Student: The target is a DUF952 domain-containing protein from Chitinophagaceae: MDSQVIYHLTTVEEWEDAQDKGSYEPPSFQREGFVHCCTQEQLESVQERHFKGQENLVKLVIDPSLLNQKLQYDRDEQLQQEFPHVYGPLNLSAVIEIVFLAPITSDKENIDNRRVD

The starting binder is an antibody Fv, numbered sequentially along each chain: VH: EVQLVQSGAEVKKPGSSVKVSCKASGYTSTDIAFSWVRQAPGQGLEWMGEINLKRGRAYYAQKFQGRVTITADESTSTAYMELSSLRSEDTAVYYCARRSRYSFVALAYWGQGTLVTVSS VL: NFMLTQPHSVSESPGKTVTISCTRSSGNSWSFSVQWYQQRPGSAPTTVIYRKNKRNSGVPDRFSGSIDSSSNSASLTISGLKTEDEADYYCQSLDYSGQPVVFGGGTKLTVL

Predicted structure:
Amino acid sequence: MDSQVIYHLTTVEEWEDAQDKGSYEPPSFQREGFVHCCTQEQLESVQERHFKGQENLVKLVIDPSLLNQKLQYDRDEQLQQEFPHVYGPLNLSAVIEIVFLAPITSDKENIDNRRVD
Amino acid sequence: EVQLVQSGAEVKKPGSSVKVSCKASGYTSTDIAFSWVRQAPGQGLEWMGEINLKRGRAYYAQKFQGRVTITADESTSTAYMELSSLRSEDTAVYYCARRSRYSFVALAYWGQGTLVTVSS
Amino acid sequence: NFMLTQPHSVSESPGKTVTISCTRSSGNSWSFSVQWYQQRPGSAPTTVIYRKNKRNSGVPDRFSGSIDSSSNSASLTISGLKTEDEADYYCQSLDYSGQPVVFGGGTKLTVL
């Protein structure tokens, strides 16, 4: 259970900035107080909804057992799904793999659907 | 402080296989990946593939897909690269290198290299 | 896929400054994350610059890196050249659409 990884999508630039700071705080963190993550099954939808056409995109592979902040699965009522949220800055040591992702470029997909956070 | 020590030089005949090892020491299990890079005599560096030690998942350059197998043993902090169906143009120095959290875009540490000579 | 193009060789006198270029054939200039490696004859490569302009531990401050977005290129600059700087230098970047590591062809630096 705790050995199952979770994921966070970000840009190379944001991840490089985190190396200089010693921890990772995405832009949404200041508003919400947590880092949005997803499961393997949720990845494609997150990329399509929030990162369509994004170059320099990376997938952070996170080991939950290495987090130094609370991990909580919160329900998104519109999607009827639960998403992992890290309540605090993401410690860099919890990221065990970085995977560079090709952009999703299909013109026919629902790029701007904002139902998923 | 991280050291990568590779297995010794090898002389192989065409059509055979070679397996090179790379052992890490002086570092914790937070390392992200081992890469394999080769360099033919007088030539530049050529990336072959990599493996994440903890995940065991390997990624291969298209040129080597089907001929290279990269494996790892987390308990000994050792990565292996096996190249099959050797040809004379596979004569090269084979390096292992590590990507880590501090070098997620760079190969931060390099082994000493292993010369593989393929000759009849 | 893209290619990284470096000059085959450069030379300069001790005490002077040299710049080694690395030009990316295509891609978004803002995603040009560049690393530089030094390889002395008979030795394994070592990391000199990572993340565009960060010096690796133990690298003298006369080594610097930079990016020129308008020309989709990166530069390694070595000031105060010393004879020990004579080596092959490789740039490396990431291919976000294919394989994660792409090397330039290498530049032989001669210190005369």

How does it sit?

Tutor: It has no reliable placement on the target. Every structure and outcome we discuss is a computational prediction, and none comes from an assay.

Student: So there are no contacts to start from. With heavy-chain Y102H+F104L, does it hold on as well?

Tutor: Yes, and even better, by prediction; this becomes the baseline. In CDR-H3, Leu104 nestles against target Val12, Trp15, Val58 and Ile98, with a backbone hydrogen bond to Glu16. Heavy-chain His102 grazes target Glu16 and Gln19. Leucine plausibly suits that hydrophobic patch, though either mutation could be responsible.

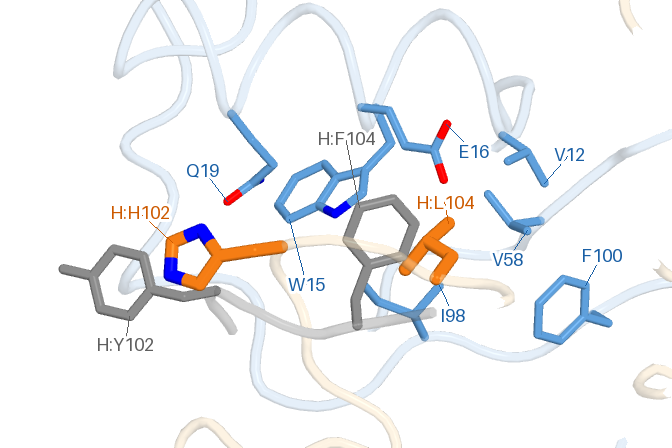
Heavy-chain Y102H+F104L, old side chains gray and new orange, with target residues including Trp15, Gln19 and Ile98 in blue. In every panel, a dashed line is a polar contact in that particular model; only those that persist from model to model count as bonds in the text.

Student: Heavy-chain Asn52 brushes target Ile96; heavy-chain Ala106 and light-chain Gln99 lack stable contacts. What happens with heavy-chain N52F+A106V and light-chain Q99H?

Tutor: Predicted binding improves, and all three carry forward. The binder shifts, with CDR-H2 Phe52 against target Glu97 and Ile98, and CDR-L3 His99 against target Val99. Heavy-chain Val106 stays uninvolved. Heavy-chain Tyr59 now hydrogen-bonds to target Glu97, and light-chain Gly98 to the backbone of target Phe100. Broader coverage of this strand may explain the gain.

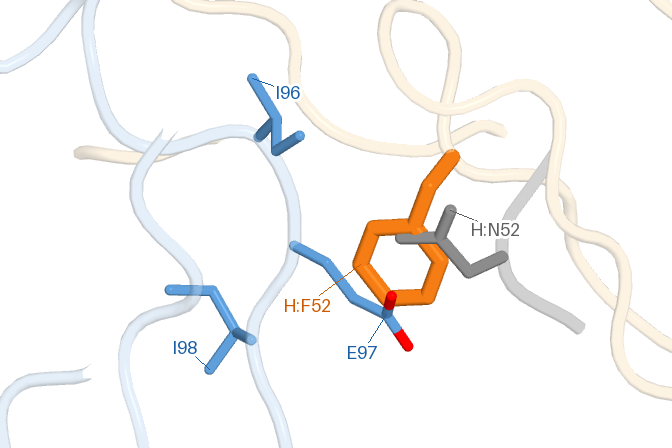
Heavy-chain N52F beside target Ile96, Glu97 and Ile98.

Student: Light-chain W30A+K54R+N56P replaces CDR-L1 and CDR-L2 residues without lasting contacts. Would binding suffer?

Tutor: Yes, it is expected to. The replacements make none either, yet the binder moves. Contacts don't explain this loss.

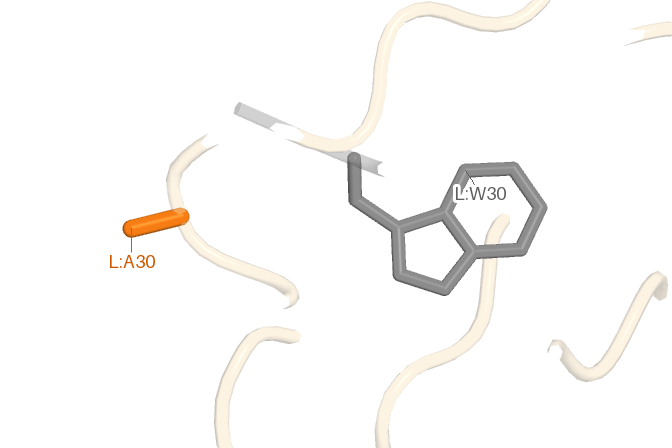
Light-chain W30A, with the old binder overlaid on the new pose.

Student: Heavy-chain Phe52 meets target Glu97 and Ile98, heavy-chain Arg101 hydrogen-bonds to target Trp15, Leu92 and Val95, and light-chain Leu94 touches target Phe100. Is heavy-chain F52Y+R101V with light-chain L94S deleterious?

Tutor: Yes, severely, as modelled, leaving no dependable pose. Valine cannot reproduce arginine's side-chain hydrogen bonds, and serine offers less hydrophobic surface; both may contribute.

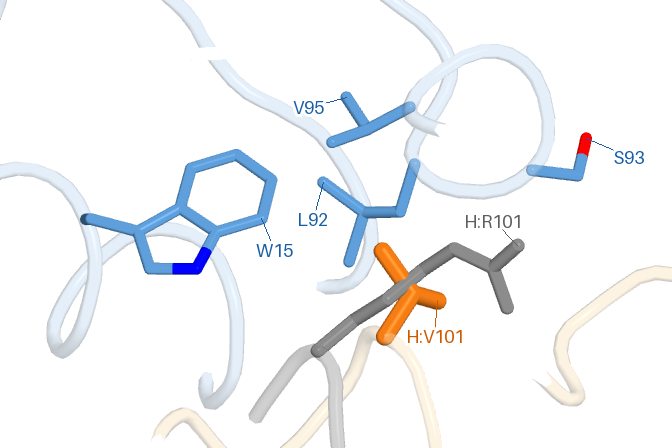
Heavy-chain R101V with target Trp15, Leu92, Ser93 and Val95.

Student: Heavy-chain Arg57 salt-bridges target Glu97. Heavy-chain Arg99 grazes target Phe100, whose backbone bonds to light-chain Gly98. With heavy-chain R57L+R99L and light-chain G98N, does the candidate hold on as well?

Tutor: No, it is predicted to hold less well. Heavy-chain Leu57 touches target Glu97 but cannot pair with its charge, and the other replacements lose contact. The binder shifts and loses heavy-chain Tyr59's hydrogen bond, so poorer pairing with that glutamate may matter.

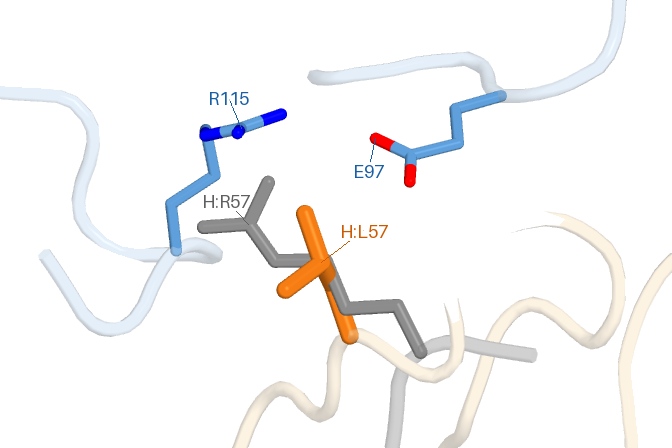
Heavy-chain R57L with target Glu97 and Arg115.

Student: What happens with heavy-chain A33Y, at a noncontacting CDR-H1 position, and light-chain G98I, at that backbone-bonded glycine?

Tutor: Computed binding deteriorates sharply. Neither replacement engages the target, and the shifted binder loses contacts including light-chain Arg51's salt bridge to target Glu16. Added bulk may distort the loops.

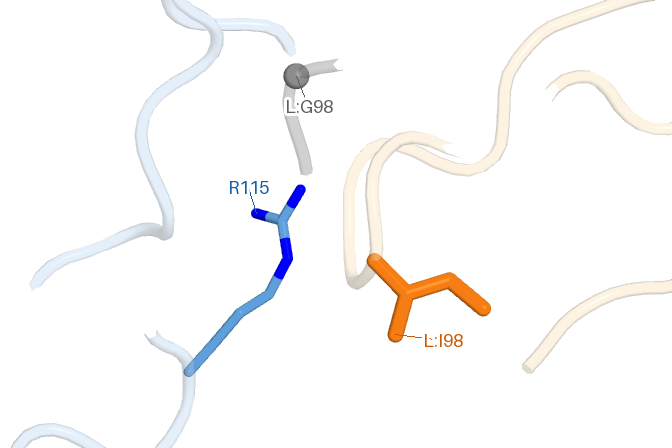
Light-chain G98I near target Arg115, with the old binder overlaid on the new pose.

Student: Heavy-chain Arg55 lies against target Ile96 and salt-bridges Glu97. Would binding suffer with heavy-chain R55Y and light-chain G98E, replacing the same glycine?

Tutor: Yes, predicted binding suffers. In a shifted pose, heavy-chain Tyr55 keeps only target Ile96, and light-chain Glu98 has no stable partner. The missing salt bridge is a plausible cause.

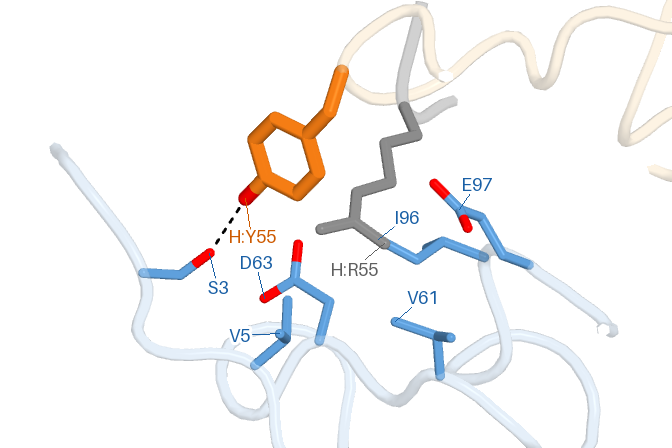
Heavy-chain R55Y with target residues including Ile96 and Glu97.

Student: Heavy-chain Leu104 now contacts target Trp15, Glu16, Val58, Ile98 and Phe100; light-chain Ser26 has no steady partner. Is heavy-chain L104I with light-chain S26K deleterious?

Tutor: No, it is predicted to be advantageous, and both join the baseline. Heavy-chain Ile104 keeps those contacts and adds packing against target Val12 and Glu16, while light-chain Lys26 stays uninvolved. Light-chain Phe32 and Tyr96 gain target Phe100 and Leu101 respectively, although light-chain Gly98's backbone bond disappears. Isoleucine, branching nearer the backbone, may fit the patch better, but its effect isn't isolated.

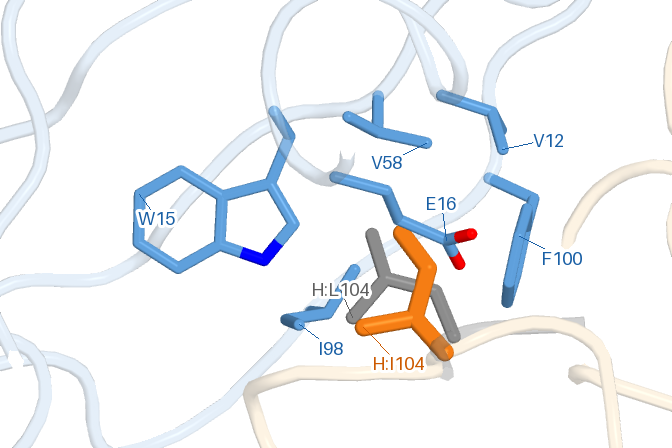
Heavy-chain L104I among target Val12, Trp15, Glu16, Val58, Ile98 and Phe100.

Student: Heavy-chain F52L+I104F changes that isoleucine and the ring lying on target Glu97 and Ile98. Does it hold on as well?

Tutor: No, far less well by prediction, with no convincing placement. Phenylalanine may be too bulky for the patch, and leucine may cover the strand poorly.

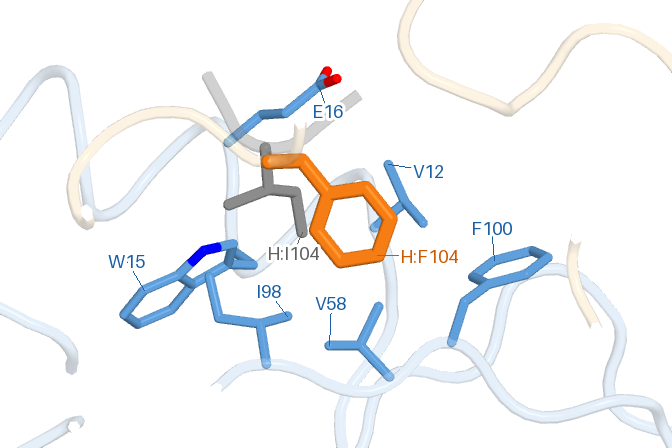
Heavy-chain I104F with target residues including Trp15, Val58 and Ile98.

Student: Heavy-chain Arg57 pairs with target Glu97, while light-chain Lys54 is unengaged. What happens with heavy-chain R57K and light-chain K54R?

Tutor: Modelled binding deteriorates greatly. Heavy-chain Lys57 loses the salt bridge, and light-chain Arg54 merely skims target Asp17. Charge alone seems insufficient; the bridge may need arginine's reach and forked tip.

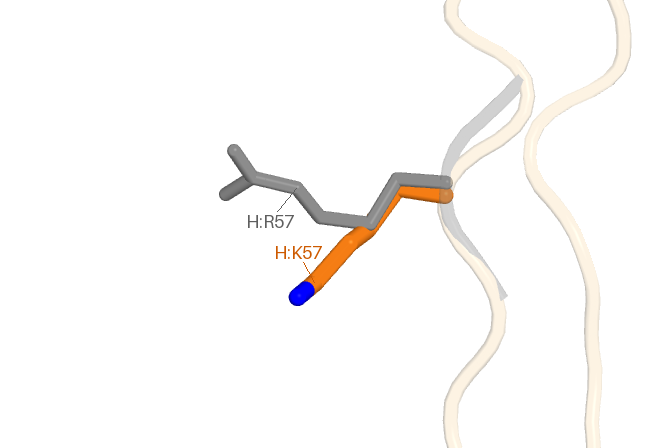
Heavy-chain R57K, with the old binder overlaid on the new pose.

Student: Heavy-chain Phe52 and Arg55 both meet target Glu97, and light-chain Ser31 hydrogen-bonds to target Glu55. Would binding suffer with heavy-chain F52Y+R55N and light-chain S31D?

Tutor: Yes, it is expected to. Heavy-chain Tyr52 hydrogen-bonds to target Ile98's backbone, and heavy-chain Asn55 to target Glu97. But a salt bridge is gone, and light-chain Asp31 approaches the similarly negative target Glu13. These electrostatic costs may outweigh the new bonds.

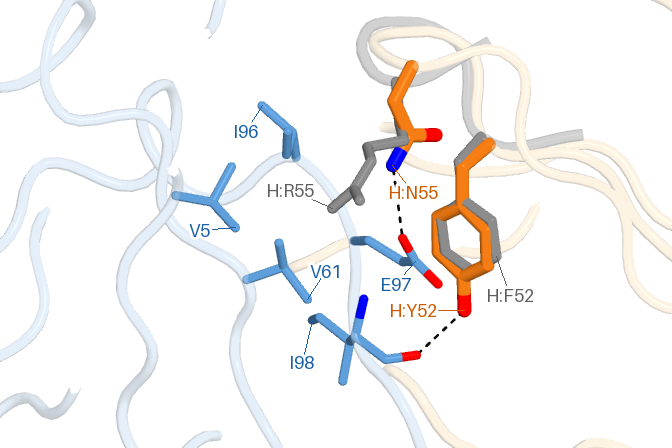
Heavy-chain F52Y+R55N near target Ile96, Glu97 and Ile98.

Student: Is heavy-chain I104L, in the hydrophobic patch, deleterious alongside light-chain K54R, at the unengaged lysine?

Tutor: Yes, strongly, as computed. Heavy-chain Leu104 loses target Val12 and Phe100, and light-chain Arg54 just brushes target Asp17. Leucine seems to fill the patch less completely.

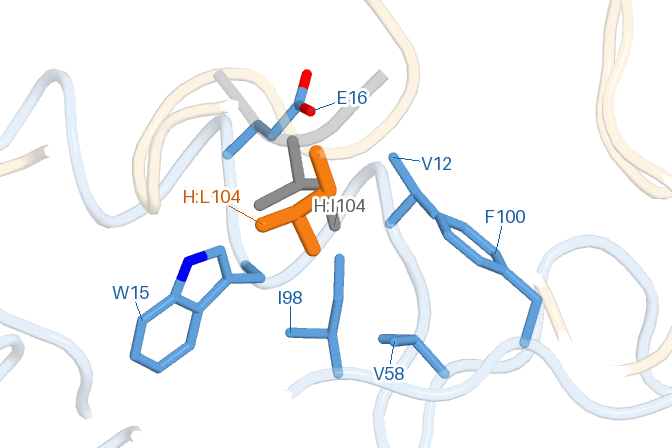
Heavy-chain I104L with target residues including Val12 and Phe100.

Student: Neither heavy-chain Ser100 nor light-chain Lys54 makes steady contact. With heavy-chain S100D and light-chain K54R, does the candidate hold on as well?

Tutor: No, its predicted hold is weaker. Neither replacement engages, but heavy-chain Ile32 leaves target Ile96 and light-chain Arg51 loses its bridge to target Asp17, suggesting an indirect effect.

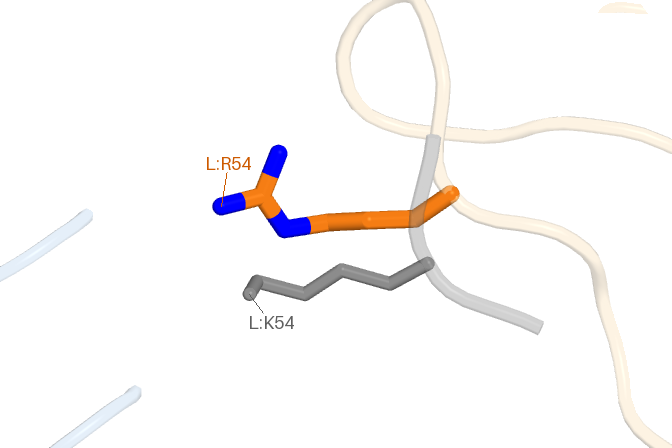
Light-chain K54R, with no target residue near enough to show.

Student: What happens when heavy-chain I104L, in the patch, accompanies light-chain W30A+K54R, at noncontacting positions?

Tutor: Predicted binding falls steeply. The binder shifts, and heavy-chain Leu104 retains only target Ile98 and Phe100. Light-chain Ala30 grazes target Glu13, and light-chain Arg54 salt-bridges target Asp20, apparently too little to offset the lost packing.

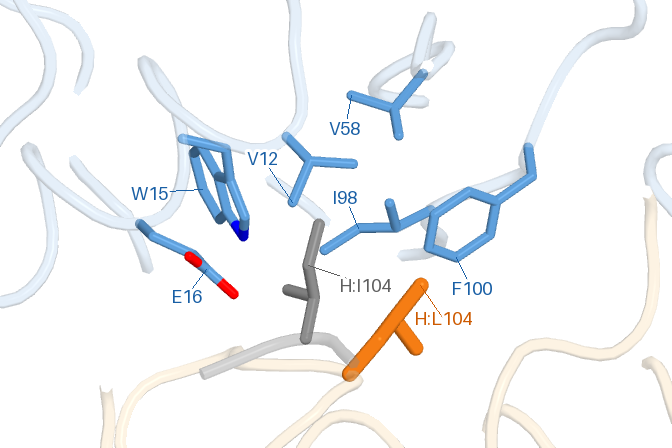
Heavy-chain I104L with target residues including Ile98 and Phe100.

Student: Would binding suffer if that patch mutation, heavy-chain I104L, came with light-chain G98I, at the now unengaged glycine?

Tutor: Yes, badly, in the prediction. The pose changes, heavy-chain Leu104 loses target Trp15, Glu16 and Val58, and light-chain Ile98 finds no partner. Every return to leucine covers less of the patch, which points toward isoleucine, although other mutations always accompany it.

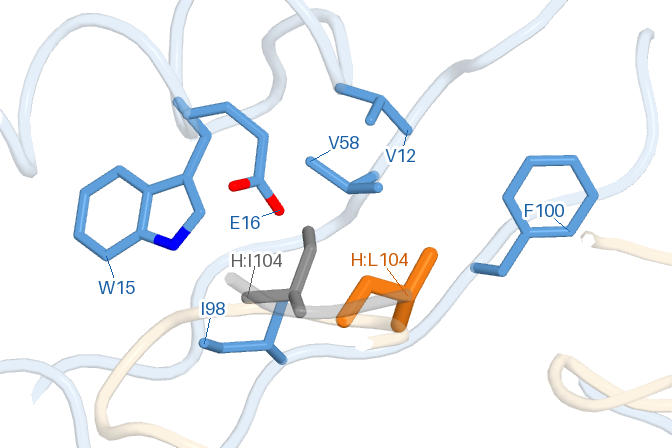
Heavy-chain I104L with target residues including Trp15, Glu16 and Val58.

Student: Which design is best overall?

Tutor: The one carrying heavy-chain N52F+Y102H+F104I+A106V and light-chain S26K+Q99H. Its predicted binding is far better than the start's, with moderate confidence in the interface: VH: EVQLVQSGAEVKKPGSSVKVSCKASGYTSTDIAFSWVRQAPGQGLEWMGEIFLKRGRAYYAQKFQGRVTITADESTSTAYMELSSLRSEDTAVYYCARRSRHSIVVLAYWGQGTLVTVSS VL: NFMLTQPHSVSESPGKTVTISCTRSKGNSWSFSVQWYQQRPGSAPTTVIYRKNKRNSGVPDRFSGSIDSSSNSASLTISGLKTEDEADYYCQSLDYSGHPVVFGGGTKLTVL

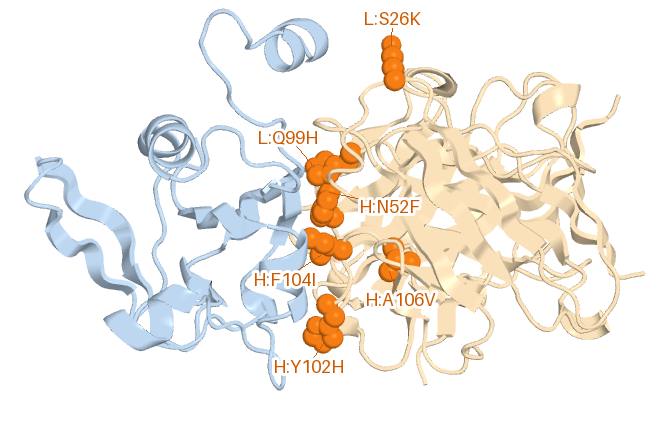
The final complex, target pale blue and binder pale orange, with side chains differing from the start as orange spheres.

Student: What does this target want from a binder?

Tutor: The predictions favor isoleucine at heavy-chain 104, filling the patch formed by target Val12, Trp15, Val58, Ile98 and Phe100, and heavy-chain Arg101 bonding to the backbone of target Leu92 and Val95. Around target Glu97, they favor heavy-chain Phe52 for packing, Arg55 and Arg57 for salt bridges, and Tyr59 for a hydrogen bond. Light-chain Phe32, Leu94 and Tyr96 supply hydrophobic surface around target Phe100 and Leu101, while light-chain Arg51 pairs with target Glu16 and Asp17.

They discourage leucine or phenylalanine at heavy-chain 104, replacing those heavy-chain arginines, and placing an acid near target Glu13. Light-chain K54R and replacements of light-chain Gly98 appear only in losing candidates. Since the mutations always come in combination, each individual preference remains an inference.